The target was NADH dehydrogenase [ubiquinone] 1 alpha subcomplex assembly factor 3 from Rhodospirillales, or possibly one domain of it: MSLDISPEIPVGRQIIQRYGECRFVISELLYKCPVVVFSNKTNIWDVTLLPNDESILGLIPIILDEGHVDLLLLGCGEVISPLTENIRSEFKKKNIIVENMDTGAACRTFNVLIAEDRRVAAALIPVN

The starting binder was a nanobody (VHH) of 112 residues: EVQLVESGGGLVQAGGSLRLSCVASGIENLDHQMAWYRQPPGNERDWVATIGEKNTYYADSVKGRFTVSRDNAKNTLYLQMNSLEPEDTATYYCWDNKYQIWGQGTLVTVSS

Modelled complex:
């Protein structure tokens, strides 16, 4: 016997279904580029695969335009640079906590938090 | 009401070209993310090309042969398809990421 203990995802919510091989499948749509995933849609994040501090700070207006979130998961690909205190402070000024992790961890964490109806976004760099 | 209507599909011989159009109605502008997908007969829907605010992105299978573009004054998204191959045979769909809607599709058949 088995019991499905997976949390149910509300209708209309984004679900990151696959990652790797330099792509994502998110709610049935394929992306071969960096993305920002919100609860209700996914946008292209027009950055290189090695985003700099300015590209990361550029997420603030993107997040605010799409609706505020409490937490940003930053999946920095295969090479993760520590976030400077200046970057964390700029997000904190807008009441956004940033969690820096590898892309796979960010994908999995996003799905869990969305299932819990949390106000979260994930900015993701594709990985192999 | 927001609607996408594709056109420009048809029968073409291998090596030929077609230009698909996707006219958006009920939308003030097309400066947001849009995309083309295609569904070959009996297969899953495949991504073809995406146009973002700054950049365009292509599936490896069409890179160098297809070009996505838009004319915001006409509320129209385009897909220029050159050097067509029989493997390009599919129903092509327009996708608007902001409104989360599909067009009805336009059939492209490439004969050898």
């Amino acid at each position: 016997m088995s019991l499905d203990i997976s949390p149910e995802i509300p209708v209309g919510r984004q679900i990151i279904q696959r990652y790797g091989e330099c792509r994502f499948v998110i709610s049935e749509l394929l992306y071969k580029c960096p993305v920002v995933v919100f609860s209700n849609k996914t946008n292209i994040w027009d950055v290189t695969l090695l985003p700099n501090d300015e590209s990361i700070l550029g997420l603030i207006p993107i997040i605010l335009d799409e609706g505020h979130v409490d937490l940003l998961l930053l999946g920095c690909g295969e090479v993760i640079s520590p976030l400077t205190e200046n970057i964390r402070s700029e997000f904190k000024k807008k009441n956004i906590i940033v969690e820096n992790m590898d892309t796979g961890a960010a994908c999995r964490t996003f799905n869990v938090l969305i299932a819990e109806d949390r106000r979260v976004a994930a900015a993701l760099i594709p990985v192999n | 009401e927001v609607q996408l209507v594709e056109s420009g599909g048809g029968l073409v011989q291998a090596g030929g070209s077609l230009r698909l159009s996707c006219v958006a109605s009920g939308i003030e502008n097309l400066d947001h993310q849009m995309a083309w997908y295609r569904q070959p007969p009996g297969n899953e829907r495949d991504w073809v090309a995406t146009i973002g605010e700054k950049n365009t992105y292509y599936a490896d299978s069409v890179k160098g042969r297809f070009t996505v573009s838009r004319d915001n004054a006409k509320n129209t998204l385009y897909l220029q398809m050159n050097s067509l191959e029989p493997e390009d045979t599919a129903t092509y769909y327009c996708w608007d990421n902001k409104y989360q809607i599909w067009g009805q599709g336009t059939l492209v058949t490439v004969s050898s």

The site on the target consisted mostly of strands, which carried Arg18, Val25, the run from Leu29 to Tyr31 and the run from Asn40 to Ile44. Loops contributed Gln14, Glu28, Lys32, Cys33 and Asp46, and a helix contributed Glu66. Residues are numbered sequentially along each chain, without an antibody numbering scheme.

Nothing was measured in the lab: a prediction model supplied every structure and scored every interface. Each step was compared with the baseline, the best design up to that point. The first baseline was the starting nanobody, which the model could not place on the target with confidence.

The first step, N55D in CDR2, made the modelled interaction weaker. Replacing the binder's Asn55 with aspartate added a negative charge with little change in shape. Neither version had a reliable placement, so no particular contact could be blamed, and the edit was dropped.

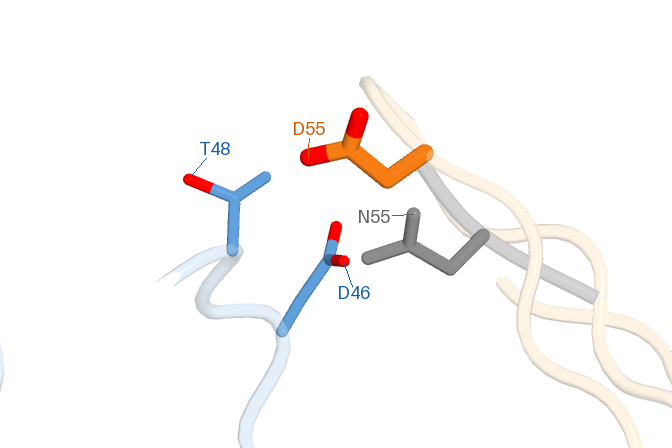
N55D near target Asp46 and Thr48, with the old side chain in gray, the new one in orange and the target's residues in blue, as in all the close-ups. Each close-up shows one of several predicted models, with close polar atoms joined by dashes; only those that persist from model to model count as bonds in the text.

G52F, also in CDR2, gave a predicted loss. It put a bulky aromatic ring where the binder had had no side chain, and it reduced the backbone's freedom. The complex remained too uncertain to show whether either change mattered.

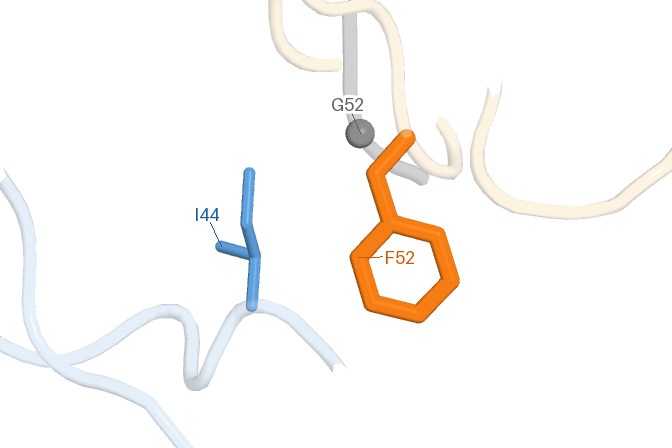
G52F shown with target Ile44.

With G52F/Y57H, computed binding went down. The same phenylalanine was now accompanied by a smaller, more polar ring at CDR2 position 57. Histidine did not rescue the design, and the model again found no convincing arrangement to interpret. The starting sequence remained the baseline.

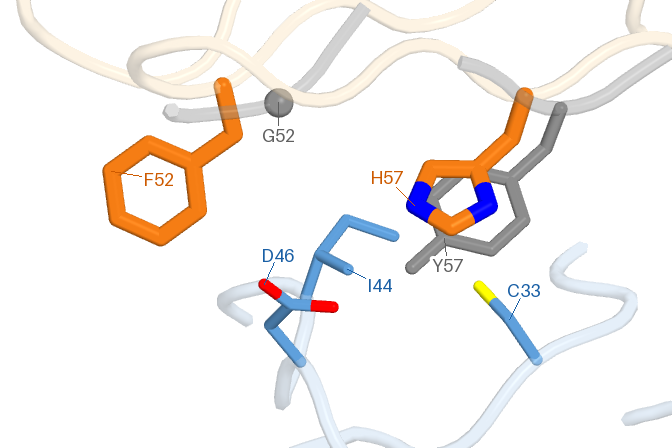
G52F/Y57H shown with target Cys33, Ile44 and Asp46.

Step 4, E53K/K98E, produced a large predicted gain. These edits reversed one charge in CDR2 and another in CDR3, and the nanobody now settled into a defined position. Its Glu98 formed a salt bridge with target Lys41, a partner that the original lysine would be expected to repel, while its Lys53 made no consistent contact with the target. The salt bridge was an attractive explanation, but neither edit was tested alone, so the credit belonged to the pair. Both were carried into the new baseline.

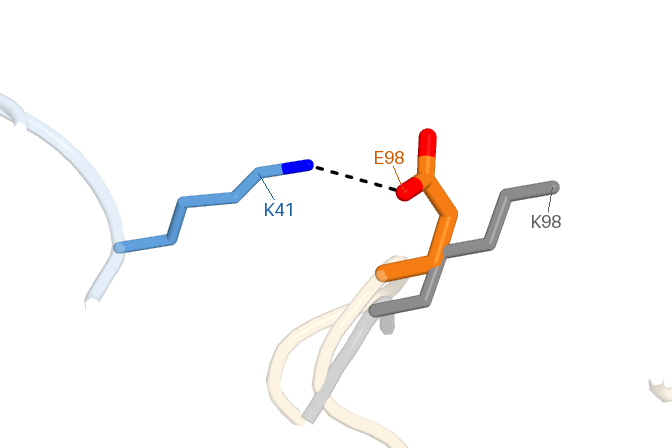
K98E, one edit of the pair, shown with target Lys41.

N55Q left predicted affinity essentially unchanged. In the new baseline, the binder's Asn55 lay against target Asp46 and hydrogen bonded to it. Glutamine, longer by one methylene, only grazed that residue. The hydrogen bond therefore seemed to contribute little, and Asn55 was retained.

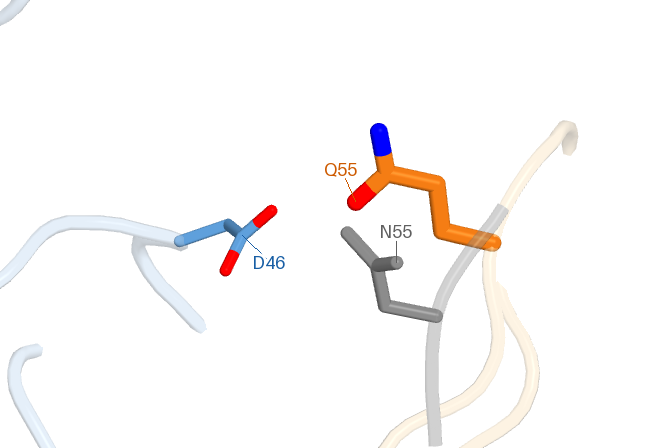
N55Q shown with target Asp46.

The calculation strongly disfavored Y57V/W95T. The binder's Tyr57 had rested on target Ile44 and Asp46 and hydrogen bonded to the latter, while Trp95 in CDR3 had rested on target Leu29. With both aromatic residues replaced by short, branched ones, the model lost track of where the nanobody belonged. Reduced packing was a plausible cause, although the loss could not be divided between the two edits.

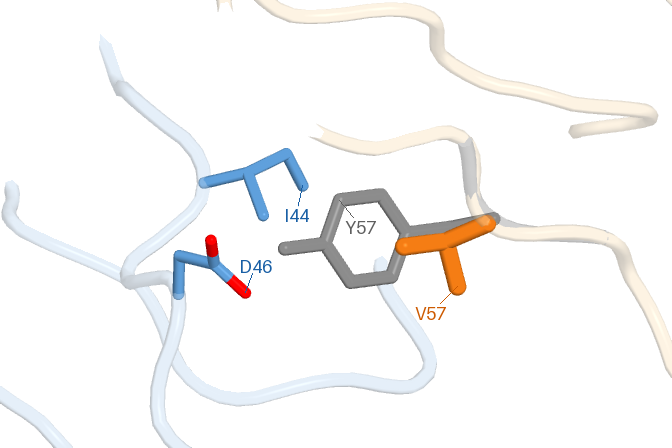
Y57V shown with target Ile44 and Asp46, with the variant laid onto the baseline's pose.

In step 7, Q33G made the modelled interaction much weaker. Gln33, in CDR1, had hydrogen bonded to the backbone of target Thr42 and Ile44 and had lain against Asn43 and Ile44. An amide side chain suits an exposed strand backbone because it can both donate and accept hydrogen bonds. Glycine could offer none of these side-chain contacts and may also have loosened the loop. No dependable placement survived, suggesting that Gln33 helped to anchor this baseline.

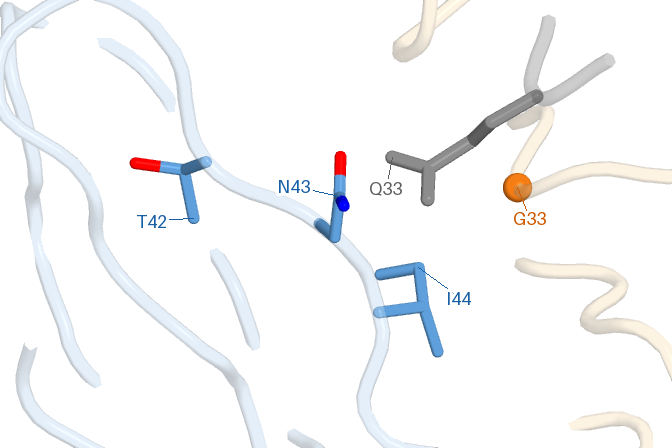
Q33G shown with target Thr42, Asn43 and Ile44.

Computed binding fell sharply with N97D/E98A. In CDR3, Asn97 had hydrogen bonded to target Asn43 and to the backbone of Thr42, and Glu98 had paired with Lys41. Aspartate lacks the donor group of asparagine, and alanine cannot form a salt bridge. The binder thus kept a negative charge in the loop, shifted by one position, yet its placement became uncertain. Either edit, or both, could have been responsible.

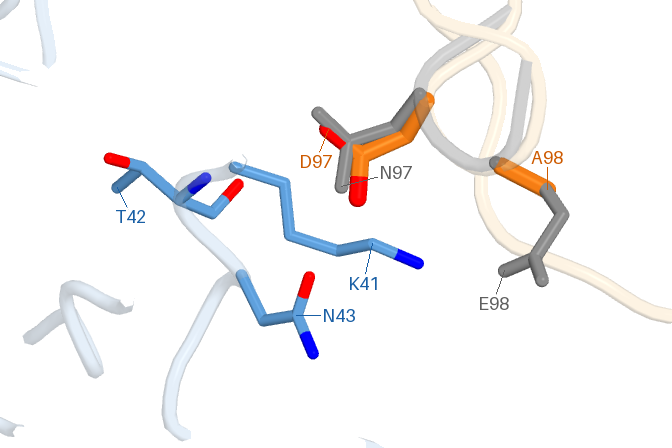
N97D/E98A shown with target Lys41, Thr42 and Asn43, with the variant overlaid on the baseline's pose.

E98D was neither favored nor disfavored by the calculation. The shorter aspartate still formed the salt bridge with target Lys41, although elsewhere the binder's Asn55 ceased to lie against Asp46. Position 98 apparently tolerated a change in length when the charge was preserved. With no advantage to the edit, the baseline kept glutamate.

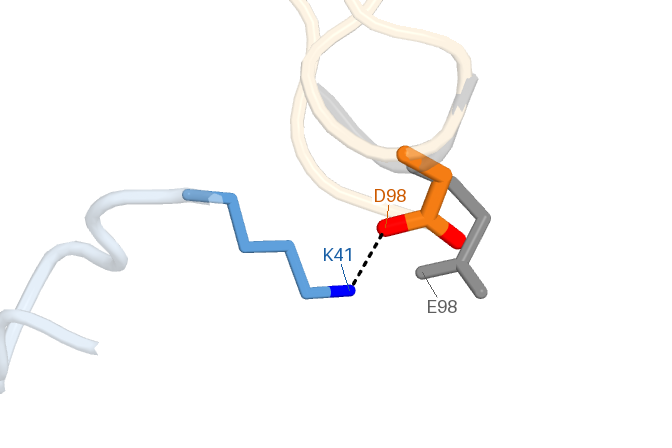
E98D shown with target Lys41.

Step 10, Y57E/W95E, brought a large predicted loss. Carboxylates replaced the binder rings that had covered target Ile44 and Leu29, and the model could no longer seat the nanobody reliably. Charged groups are costly to bury against hydrocarbon side chains, and Glu57 might also have been repelled by target Asp46. These were reasonable inferences, but the paired edits could not distinguish them.

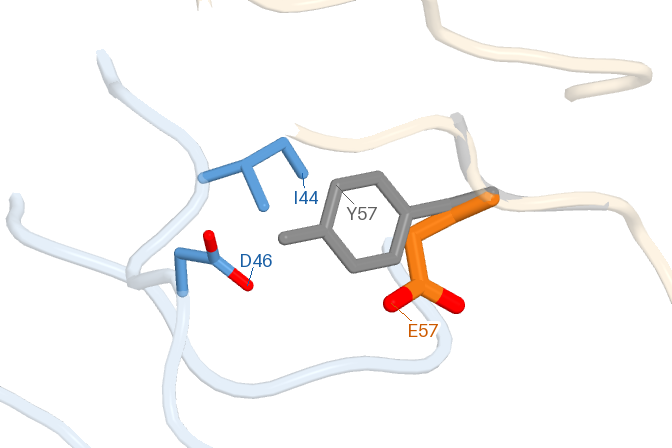
Y57E shown with target Ile44 and Asp46, with the variant superimposed on the baseline's pose.

Predicted affinity decreased steeply with Y57P/E98Q. Proline removed the tyrosine's contacts with target Ile44 and Asp46 and constrained the binder's backbone. Glutamine kept the shape of Glu98 but lost the charge that had complemented target Lys41. The complex became ill defined, and again neither edit could be singled out.

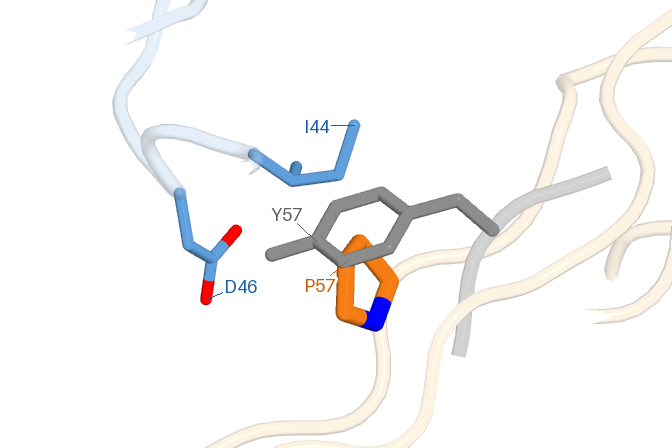
Y57P, one edit of the pair, shown with target Ile44 and Asp46.

Q100D, in CDR3, drove computed binding far down. The binder's Gln100 had only brushed target Gln14, Asn40 and Lys41, and an acid near that lysine might have seemed helpful. Instead, the model lost confidence in the whole arrangement. The light original contacts did not explain so large an effect.

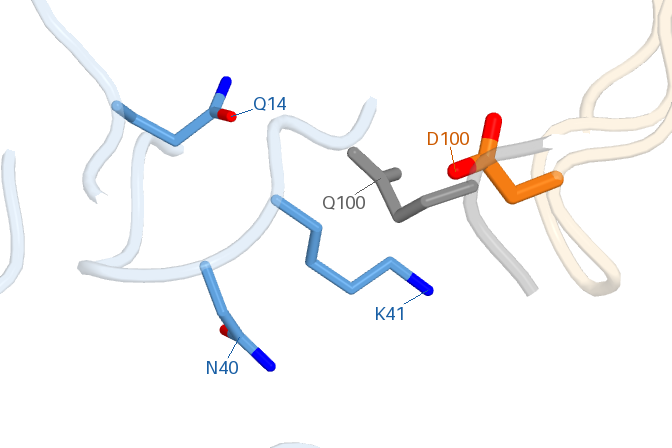
Q100D shown with target Gln14, Asn40 and Lys41.

The modelled interaction also became much weaker with N97Q/Q100N. Both binder positions kept their amides, but the first grew by a methylene and the second shrank by one, and no trustworthy complex emerged. Hydrogen bonds depend on distance and angle, so Gln97 may have been unable to meet target Thr42 and Asn43 as asparagine had. The shortening at position 100 could equally have contributed.

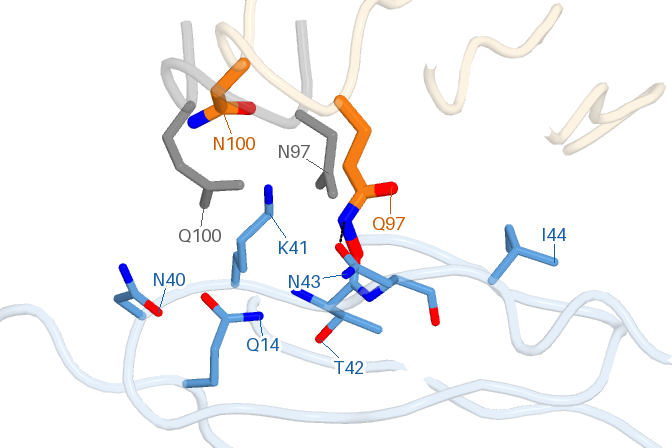
N97Q/Q100N shown with target Gln14 and the stretch from Asn40 to Ile44.

In step 14, Y57W lowered predicted affinity, though the nanobody kept a defined position. Tryptophan still lay against target Ile44 and Asp46 and also reached Cys33, but the tyrosine's hydrogen bond to Asp46 was gone. The wider contact apparently did not make up for the missing hydroxyl or the altered fit of the ring. Tyr57 stayed in the baseline.

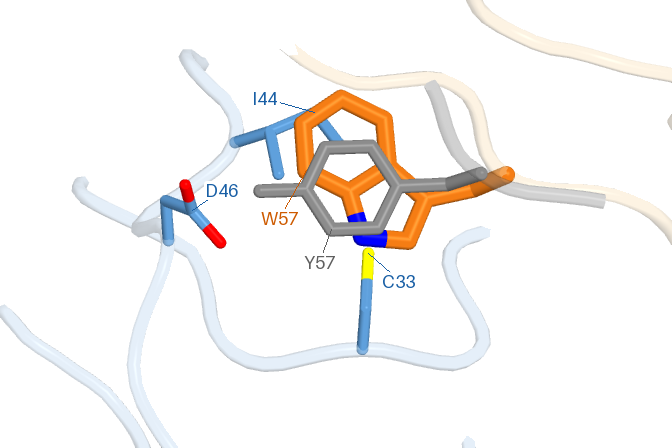
Y57W shown with target Cys33, Ile44 and Asp46.

Q100R was heavily disfavored by the calculation. The slight contacts of Gln100 with target Gln14, Asn40 and Lys41 gave way to a complex that the model could not resolve. Repulsion from Lys41 was conceivable, but aspartate had fared badly here too, so the sign of the charge could not be the whole explanation. A neutral side chain of glutamine's length may simply have suited this spot, or the shape of CDR3, better.

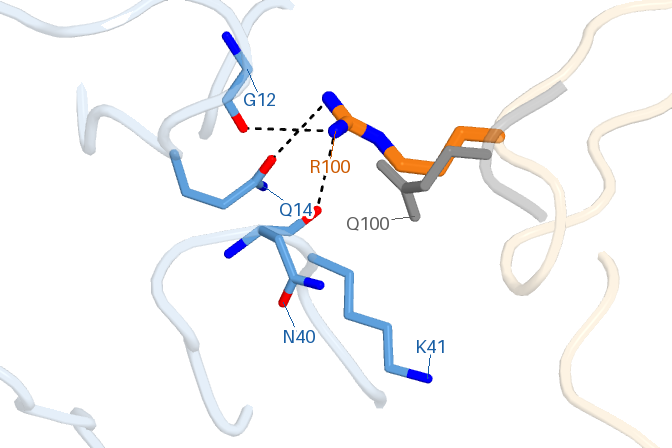
Q100R shown with target Gly12, Gln14, Asn40 and Lys41.

With W95M, computed binding rose sharply. Trp95 had lain against target Leu29, whereas methionine made no persistent target contact, and the nanobody shifted its position. In the binder's framework, Tyr37 gained packing and a hydrogen bond with target Tyr31, and Glu44 gained a salt bridge with target Arg18. Meanwhile, the binder's Gln33 gave up its packing against Asn43 and Ile44 and its hydrogen bond to the Ile44 backbone.

The benefit thus appeared to be indirect: a slimmer, flexible, nonpolar side chain may have let the framework settle better against the target. Threonine and glutamate at this position had been tried only alongside the loss of Tyr57, so their own effects remained unknown. W95M was carried forward.

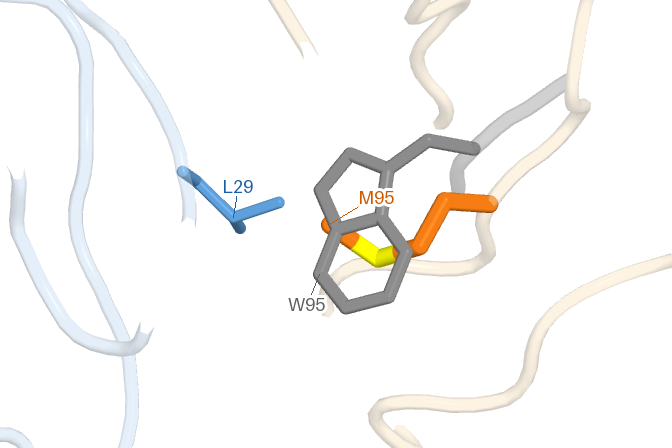
W95M shown with target Leu29.

This design, E53K/W95M/K98E, was the best overall, with a confidently modelled interface and a large predicted gain over the start. Its sequence was: EVQLVESGGGLVQAGGSLRLSCVASGIENLDHQMAWYRQPPGNERDWVATIGKKNTYYADSVKGRFTVSRDNAKNTLYLQMNSLEPEDTATYYCMDNEYQIWGQGTLVTVSS

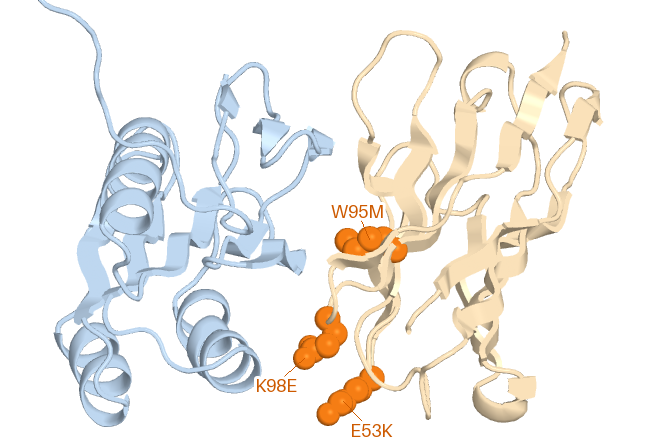
The whole final complex, with the target in pale blue, the binder in pale orange and the side chains that differ from the start as orange spheres.

For this target, the predictions favored a binder that used its framework to cover the strand from Leu29 to Tyr31. The binder's Tyr37, Arg45 and Trp102 gathered around target Leu29, while Tyr37 and Trp47 met Tyr31, and Trp47 also reached Cys33 and Ile44. Binder Arg45 and Trp47 formed backbone-to-backbone hydrogen bonds with target Leu30. Acidic side chains flanked this largely nonpolar patch, with binder Glu44 paired to target Arg18 and binder Asp46 to target Lys32. These framework positions were never edited, so their importance rested on the modelled structure alone.

In the loops, the calculation favored tyrosine at binder position 57 against target Ile44 and Asp46, asparagine at 97 for its hydrogen bond to Asn43, and an acid at 98 opposite Lys41. Glutamate and aspartate served about equally when compared, although Glu98 ended up near the like charge of target Glu66. Glutamine was preferred at 100, where it finally lay against Lys41, and methionine was preferred to tryptophan at 95. The changes to avoid, all tested before the pose shifted, were glycine at 33, a charge of either sign at 100, tryptophan at 57, and paired edits that removed Tyr57, Asn97 or the acid at 98.